Antibody variants against a Prevotellaceae TPR-repeat protein

The target is a putative TPR-repeat-containing protein from Prevotellaceae, possibly a single domain of it.

Target sequence: MKRNEERIAQLETELSVSNEKLTEIRKSLMRNEAEMLAKQNEHMLFKEKHRELLIADLADTDVYKLYYTPNAVPSSADYHRLVEALNKAYNNFTKRLKEFYPDINDNEVWICCMVKAGLSSKEICNISPYSYSSLGMAKSRLYFKMFQKKGGAKDLDHFIKEL

Starting antibody Fv, with heavy and light chains each numbered sequentially: VH: EVQLLESGGGLVQPGGSLRLSCAASGFTISDADMGWVRQAPGKGLEWVSSIKDIGGNIYYADSVKGRFTISRDNSKNTLYLQMNSLRAEDTAVYYCAKADVSLDSPAFAYWGQGTLVTVSS VL: DIQMTQSPSSLSASVGDRVTITCRASQYFFSFFNWYQQKPGKAPKLLIYSETTLQSGVPSRFSGSGSGTDFTLTISSLQPEDFATYYCQQTNAGYLTFGQGTKVEIK

Every structure here is predicted, and every change in binding is a computational model's judgement of those structures, not a measurement.

Variant 1. We begin with heavy P106L in CDR-H3 and light F32L in CDR-L1. Heavy Pro106 rests on the target's Pro129, and light Phe32 lies against both Pro129 and Tyr130. The modelled interaction gets much weaker, and the starting design remains the incumbent. The complex can no longer be placed with confidence, so we have no new contacts to read. Both mutations remove a ring from beside the same target loop, which may need their shape, but we cannot say which loss matters more.

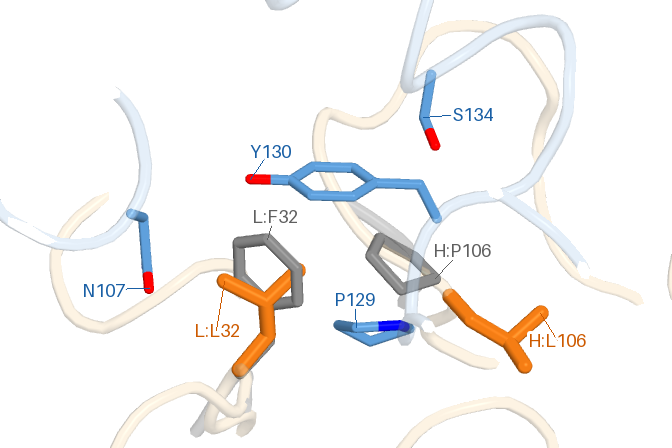
Light F32L and heavy P106L near target Pro129 and Tyr130, with old side chains in gray, new ones in orange and target residues in blue. In every panel, a dashed line is a polar contact in that particular model; the description keeps to bonds found in a majority of the models.

Variant 2. Next comes light N92R, in CDR-L3, where the asparagine only grazes the target's Val73 and Pro129. This single mutation strengthens the modelled interaction and gives us a new incumbent. The arginine lies against Val73 and hydrogen bonds to the backbone of target Pro74. Nearby, light Phe29 picks up target Tyr79 and Trp110, while light Phe30 lets go of Tyr79. The gain plausibly reflects a less polar stretch of side chain beside Val73 and a resettling of the neighbours, and need not depend on the charge.

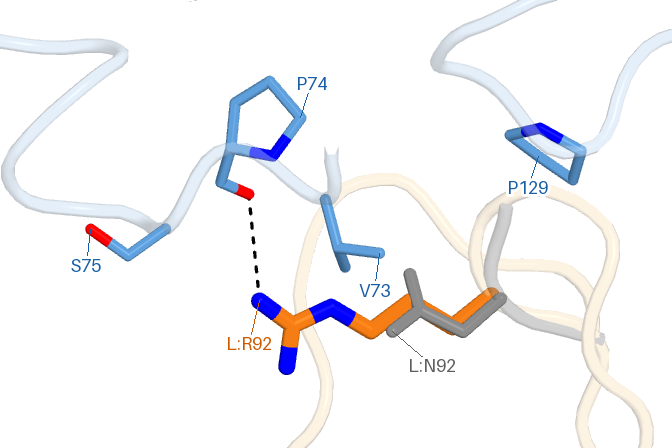
Light N92R beside target Val73, Pro74, Ser75 and Pro129.

Variant 3. In CDR-H2, we pair heavy K52V with heavy I54F. Lys52 hydrogen bonds to the target backbone at Cys125, Ser128 and Tyr130, and Ile54 sits against target Tyr132. The result is a far weaker modelled interaction, and the incumbent stays. No reliable binding arrangement emerges. Valine has neither the reach nor the amino group to serve those backbone carbonyls, which makes it the natural suspect, although the bulkier phenylalanine could also be responsible.

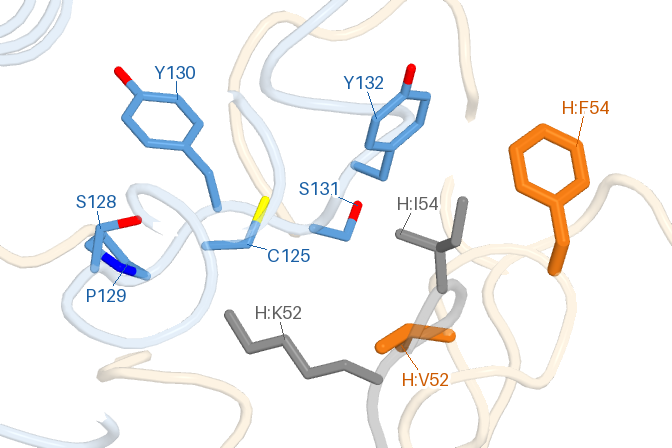
Heavy K52V and I54F with target Cys125 and the stretch from Ser128 to Tyr132.

Variant 4. Here heavy D31Y, in CDR-H1, accompanies light F32R. Heavy Asp31 has no lasting contact with the target, whereas light Phe32 covers target Pro129 and Tyr130. With these two, the modelled interaction weakens sharply, and neither is kept. The new tyrosine finds no steady partner, and the arginine merely brushes target Asn107, Pro129 and Tyr130. A flexible, charged side chain is probably a poor substitute for a flat face against those rings. Both variants that replace light Phe32 fare badly, though each carries a second mutation.

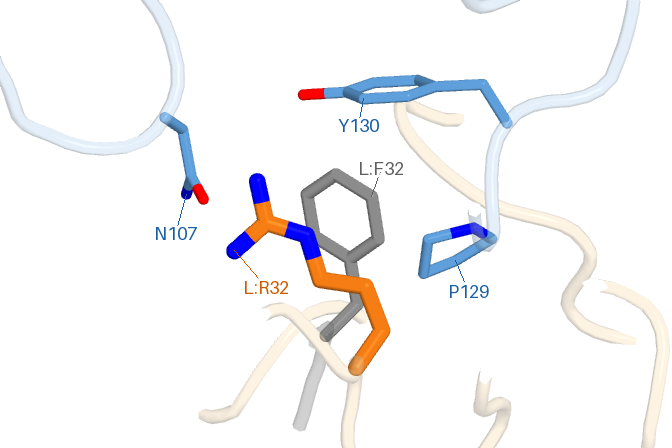
Light F32R near target Asn107, Pro129 and Tyr130.

Variant 5. Now take heavy G55Y with heavy S105G. Gly55, in CDR-H2, hardly reaches the target's Lys122, and Ser105, in CDR-H3, just skims target Ser134. The modelled interaction is essentially unchanged, so we keep the incumbent. The tyrosine does spread across target Ser121, Lys122, Cys125 and Tyr132. Meanwhile, the new glycine makes no steady contact, heavy Asp104 leaves target Met137, and heavy Pro106 leaves target Tyr130. A gain in one loop may be cancelled by loosening in the other.

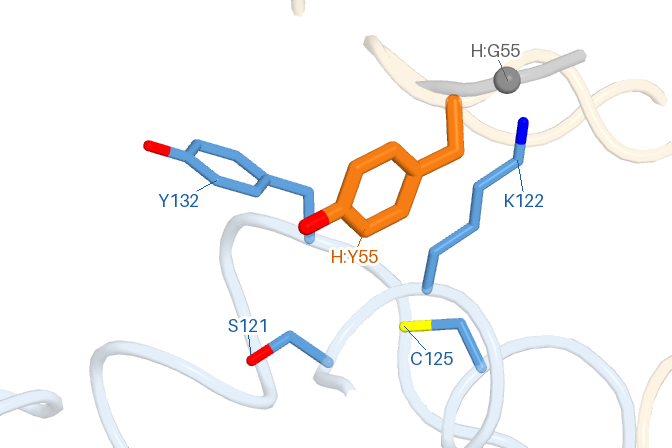
Heavy G55Y alongside target Ser121, Lys122, Cys125 and Tyr132.

Variant 6. This one combines heavy V101P in CDR-H3 with light A93L in CDR-L3. Heavy Val101 is at the fringe of target Ser133 and Met137, and light Ala93 touches target Val73. The modelled interaction gets stronger, and both mutations enter the incumbent. The leucine keeps Val73 and extends to target Ile127 and Ser128, while the proline remains as peripheral as the valine was. The backbone of light Ser31 also gains a hydrogen bond to target Asn107, though heavy Pro106 slips off the target's Pro129 and Tyr130. Fuller hydrophobic packing at light 93 is the visible explanation, but the proline may help by stiffening its loop.

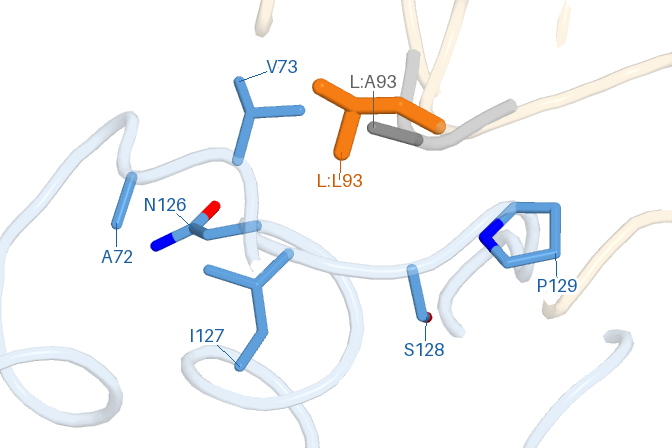
Light A93L between target Ala72 and Val73 and the stretch from Asn126 to Pro129.

Variant 7. Heavy S102Y is tested alone, at a CDR-H3 serine that makes only glancing contact with target Met137. Here the modelled interaction weakens, and the serine stays. The tyrosine does no more than graze Met137 either, while light Leu93 loses target Val73 and heavy Lys52 switches a backbone partner. In this setting the ring seems to add bulk without useful packing, although the contacts do not clearly explain the drop.

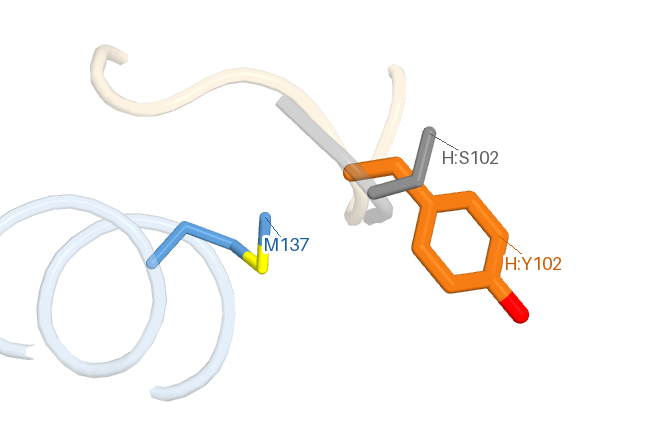
Heavy S102Y near target Met137.

Variant 8. Staying in CDR-H3, we try heavy S102D with heavy D104P. Ser102 is still at the edge of target Met137, while Asp104 lies on target Met137 and Ala138 and forms a salt bridge with Arg141. A weaker modelled interaction follows, leaving the incumbent in place. The new aspartate hydrogen bonds to Arg141 through its backbone, and the proline packs against the same helix without the salt bridge. Across the interface, light Ser31 loses its bond to target Asn107 and light Leu93 loses target Val73. The proline may constrain the loop awkwardly, so we cannot simply blame the missing charge pair.

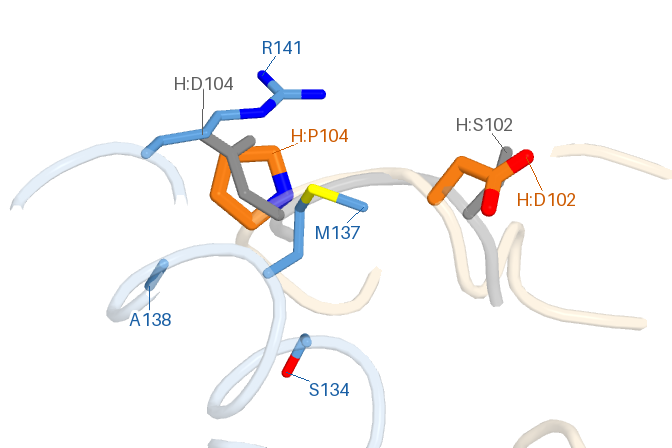
Heavy D104P and S102D facing target Ser134, Met137, Ala138 and Arg141.

Variant 9. The mutations are heavy I29V in CDR-H1 and light S31K in CDR-L1. Heavy Ile29 has no steady hold on the target, and light Ser31 bonds to target Asn107 through its backbone. Together they make the modelled interaction stronger, and this becomes the incumbent. The lysine keeps the backbone bond and adds packing against Asn107, probably thanks to its longer side chain. The valine stays out of contact, yet heavy-chain contacts shift: Asp53 gains a hydrogen bond to target Ser131, and Asp104 draws away from target Met137 and Ala138. An indirect contribution from the valine therefore remains possible.

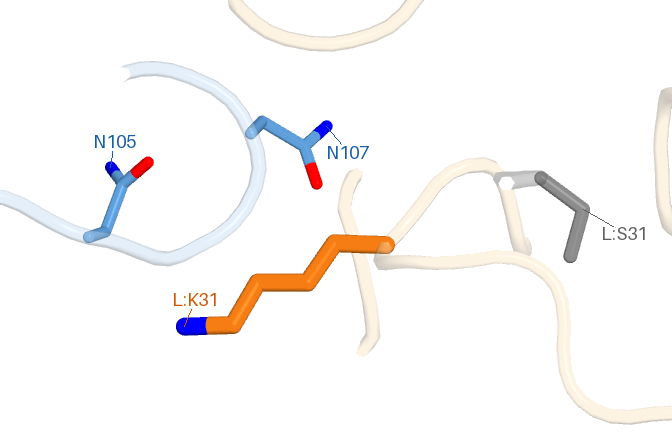
Light S31K near target Asn105 and Asn107, with the old binder laid onto the new pose.

Variant 10. We now put heavy G55I together with heavy S102Y. In this incumbent, Gly55 has no steady target partner, while Ser102 rests on target Met137 and bonds to Arg141 through its backbone. The modelled interaction strengthens, and both mutations are carried forward. The isoleucine settles on target Lys122, Cys125 and Tyr132, the tyrosine retains the backbone bond, and heavy Asp104 packs against target Met137, Ala138 and Arg141. Because S102Y alone weakened an earlier incumbent, filling the space at heavy 55 is the likelier source of the gain. Still, the background has changed, and the isoleucine is not tested by itself.

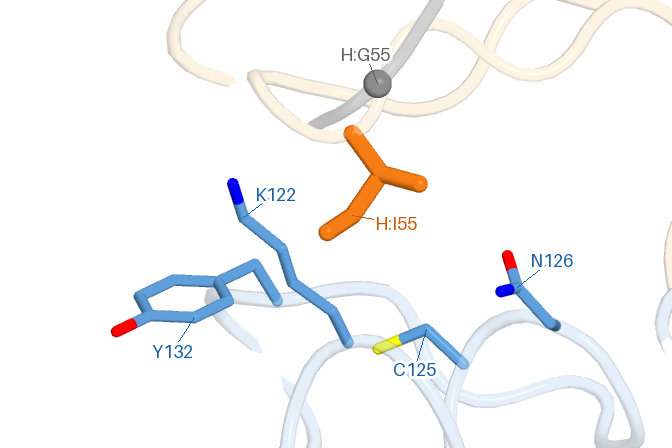
Heavy G55I beside target Lys122, Cys125, Asn126 and Tyr132.

Variant 11. Consider heavy D33N in CDR-H1 with light Y28H in CDR-L1. Heavy Asp33 just reaches target Ser131, and light Tyr28 skims target Ser76 and Asp106. The modelled interaction becomes much weaker, and both are dropped. The asparagine remains marginal, the histidine gains a backbone hydrogen bond to Ser76, and heavy Asp104 loses its packing on the target's Arg141 helix. The local contacts do not account for so large an effect. The acid or the tyrosine may be supporting the antibody's own loops.

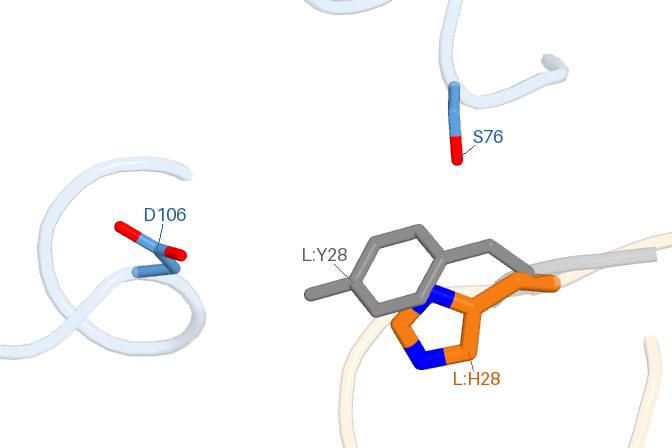
Light Y28H near target Ser76 and Asp106.

Variant 12. On the light chain, F30H is paired with R92I. Phe30 nestles among target Tyr79, Asp106, Asn107 and Trp110, and Arg92 lies on target Val73. We see little change in the modelled interaction, and the incumbent holds. The histidine keeps Tyr79 and Trp110 and hydrogen bonds to Asp106, while the isoleucine only brushes Val73 and target Pro129. A polar ring apparently suits this partly polar patch, and arginine looks replaceable, unless the effects offset each other.

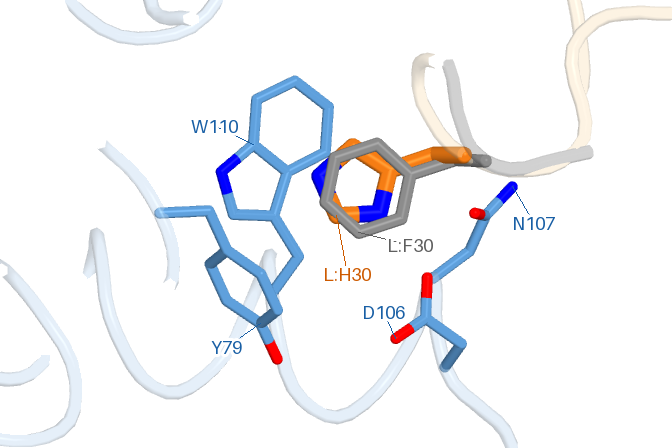
Light F30H among target Tyr79, Asp106, Asn107 and Trp110.

Variant 13. Light L93V shortens the leucine that touches target Asn71, Val73, Ile127 and Ser128. The modelled interaction holds about level, so the leucine remains. Valine gives up Asn71 but keeps the rest. That suggests a modest branched hydrophobe is enough to span the gap between Val73 and Ile127.

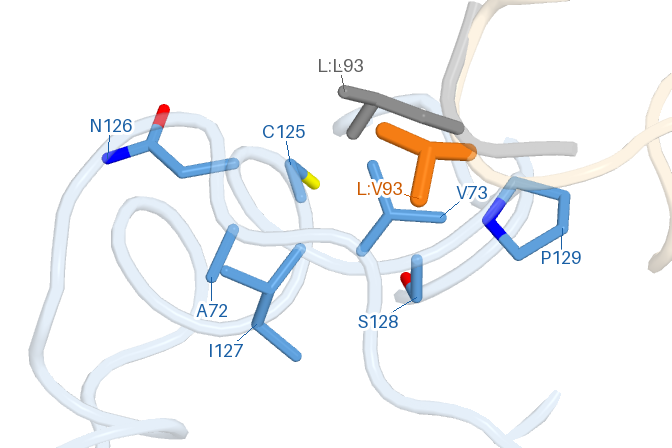
Light L93V with target Ala72, Val73 and the stretch from Cys125 to Pro129.

Variant 14. Heavy D33E lengthens the acid that sits at the margin of target Ser131. It makes no appreciable difference to the modelled interaction, and we retain the aspartate. Glutamate is just as loosely engaged with Ser131. Set beside variant 11, this is consistent with charge mattering more than length here, but light Y28H could explain that earlier loss.

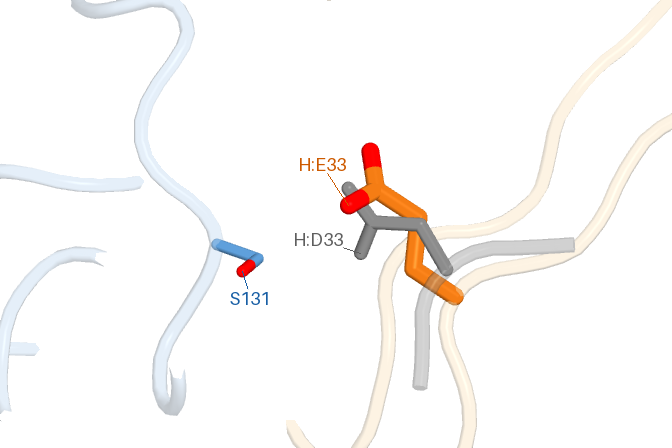
Heavy D33E near target Ser131.

Variant 15. Heavy D104K reverses a charge, and light F30M removes a ring. Heavy Asp104 packs along target Met137, Ala138 and Arg141, salt bridging to the last, while light Phe30 contacts target Tyr79, Asp106, Asn107 and Trp110. The modelled interaction comes out about the same, and neither is adopted. Each new side chain keeps its predecessor's packing partners. The salt bridge goes, while heavy Asp31 and Asp53 gain hydrogen bonds to target Ser133 and Ser131, respectively. The bridge thus appears dispensable or readily compensated, and coverage may matter more than exact chemistry at both positions.

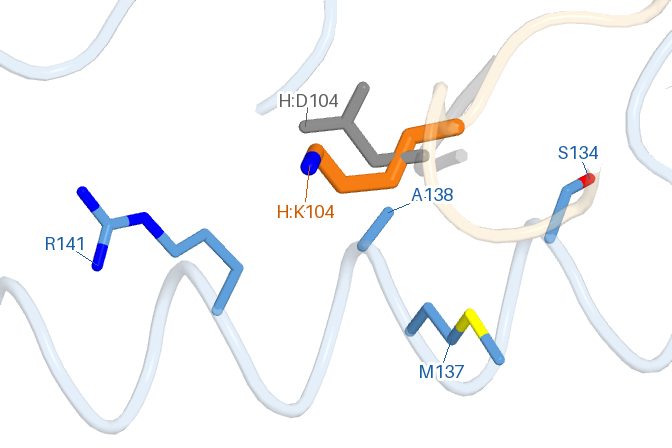
Heavy D104K facing target Ser134, Met137, Ala138 and Arg141.

Variant 16. Heavy P106L now appears with light Y28H. The proline rests on target Pro129, and the tyrosine lightly touches target Ser76 and Asp106. This pairing weakens the modelled interaction, and the incumbent is unchanged. Neither new residue holds a steady contact, heavy Ile54 loses target Tyr132, and heavy Asp104 loses target Met137 and Ala138. The proline may shape CDR-H3 as well as pack against the target. Both mutations have appeared in other weakened variants, but neither has been isolated.

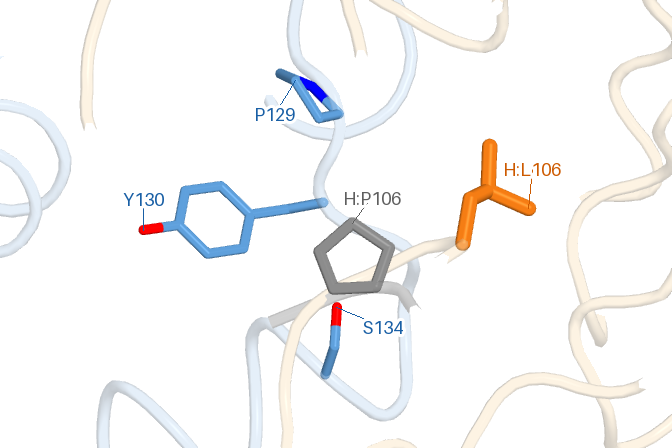
Heavy P106L near target Pro129, Tyr130 and Ser134.

The best design overall is variant 10, which carries heavy I29V, G55I, V101P and S102Y, and light S31K, N92R and A93L. Its modelled interaction is far stronger than that of the starting design, and its interface is predicted with confidence.

Final sequence: VH: EVQLLESGGGLVQPGGSLRLSCAASGFTVSDADMGWVRQAPGKGLEWVSSIKDIIGNIYYADSVKGRFTISRDNSKNTLYLQMNSLRAEDTAVYYCAKADPYLDSPAFAYWGQGTLVTVSS VL: DIQMTQSPSSLSASVGDRVTITCRASQYFFKFFNWYQQKPGKAPKLLIYSETTLQSGVPSRFSGSGSGTDFTLTISSLQPEDFATYYCQQTRLGYLTFGQGTKVEIK

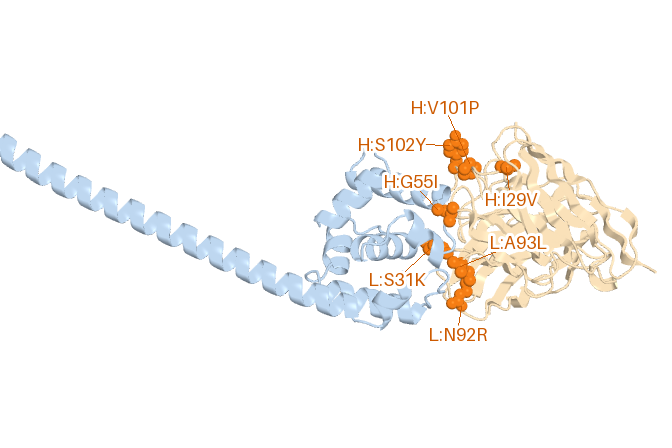
The whole final complex, with the target in pale blue, the binder in pale orange and side chains that differ from the start as orange spheres.

So what does this target want from a binder? The predictions favor a close fit around its stretch from Cys125 to Ser133. Heavy Lys52 supplies a long hydrogen-bond donor to the backbone there, with further bonds from heavy Asp53 and Asn57. Heavy Ile54 covers target Tyr132, while the rings of light Phe32 and heavy Pro106 meet target Pro129.

Around that centre, the predictions favor moderate hydrophobic bulk: isoleucine at heavy 55, against target Lys122, Cys125 and Tyr132, and leucine or valine at light 93, between target Val73 and Ile127. Arginine is preferred over asparagine at light 92, though isoleucine may serve, and lysine at light 31 belongs to a favorable pair. Light 30 seems to need a sizeable side chain against target Tyr79 and Trp110, aromatic or not. Heavy 104 appears to accept either charge along the target's Arg141 helix.

The predictions argue against replacing heavy Lys52, Ile54 or Pro106, or light Phe32 or Tyr28, and against neutralizing heavy Asp33 or putting proline at heavy 104. All of those cautions come from paired mutations, so the individual blame is uncertain. They also give no support to adding bulk where it finds nothing to pack against.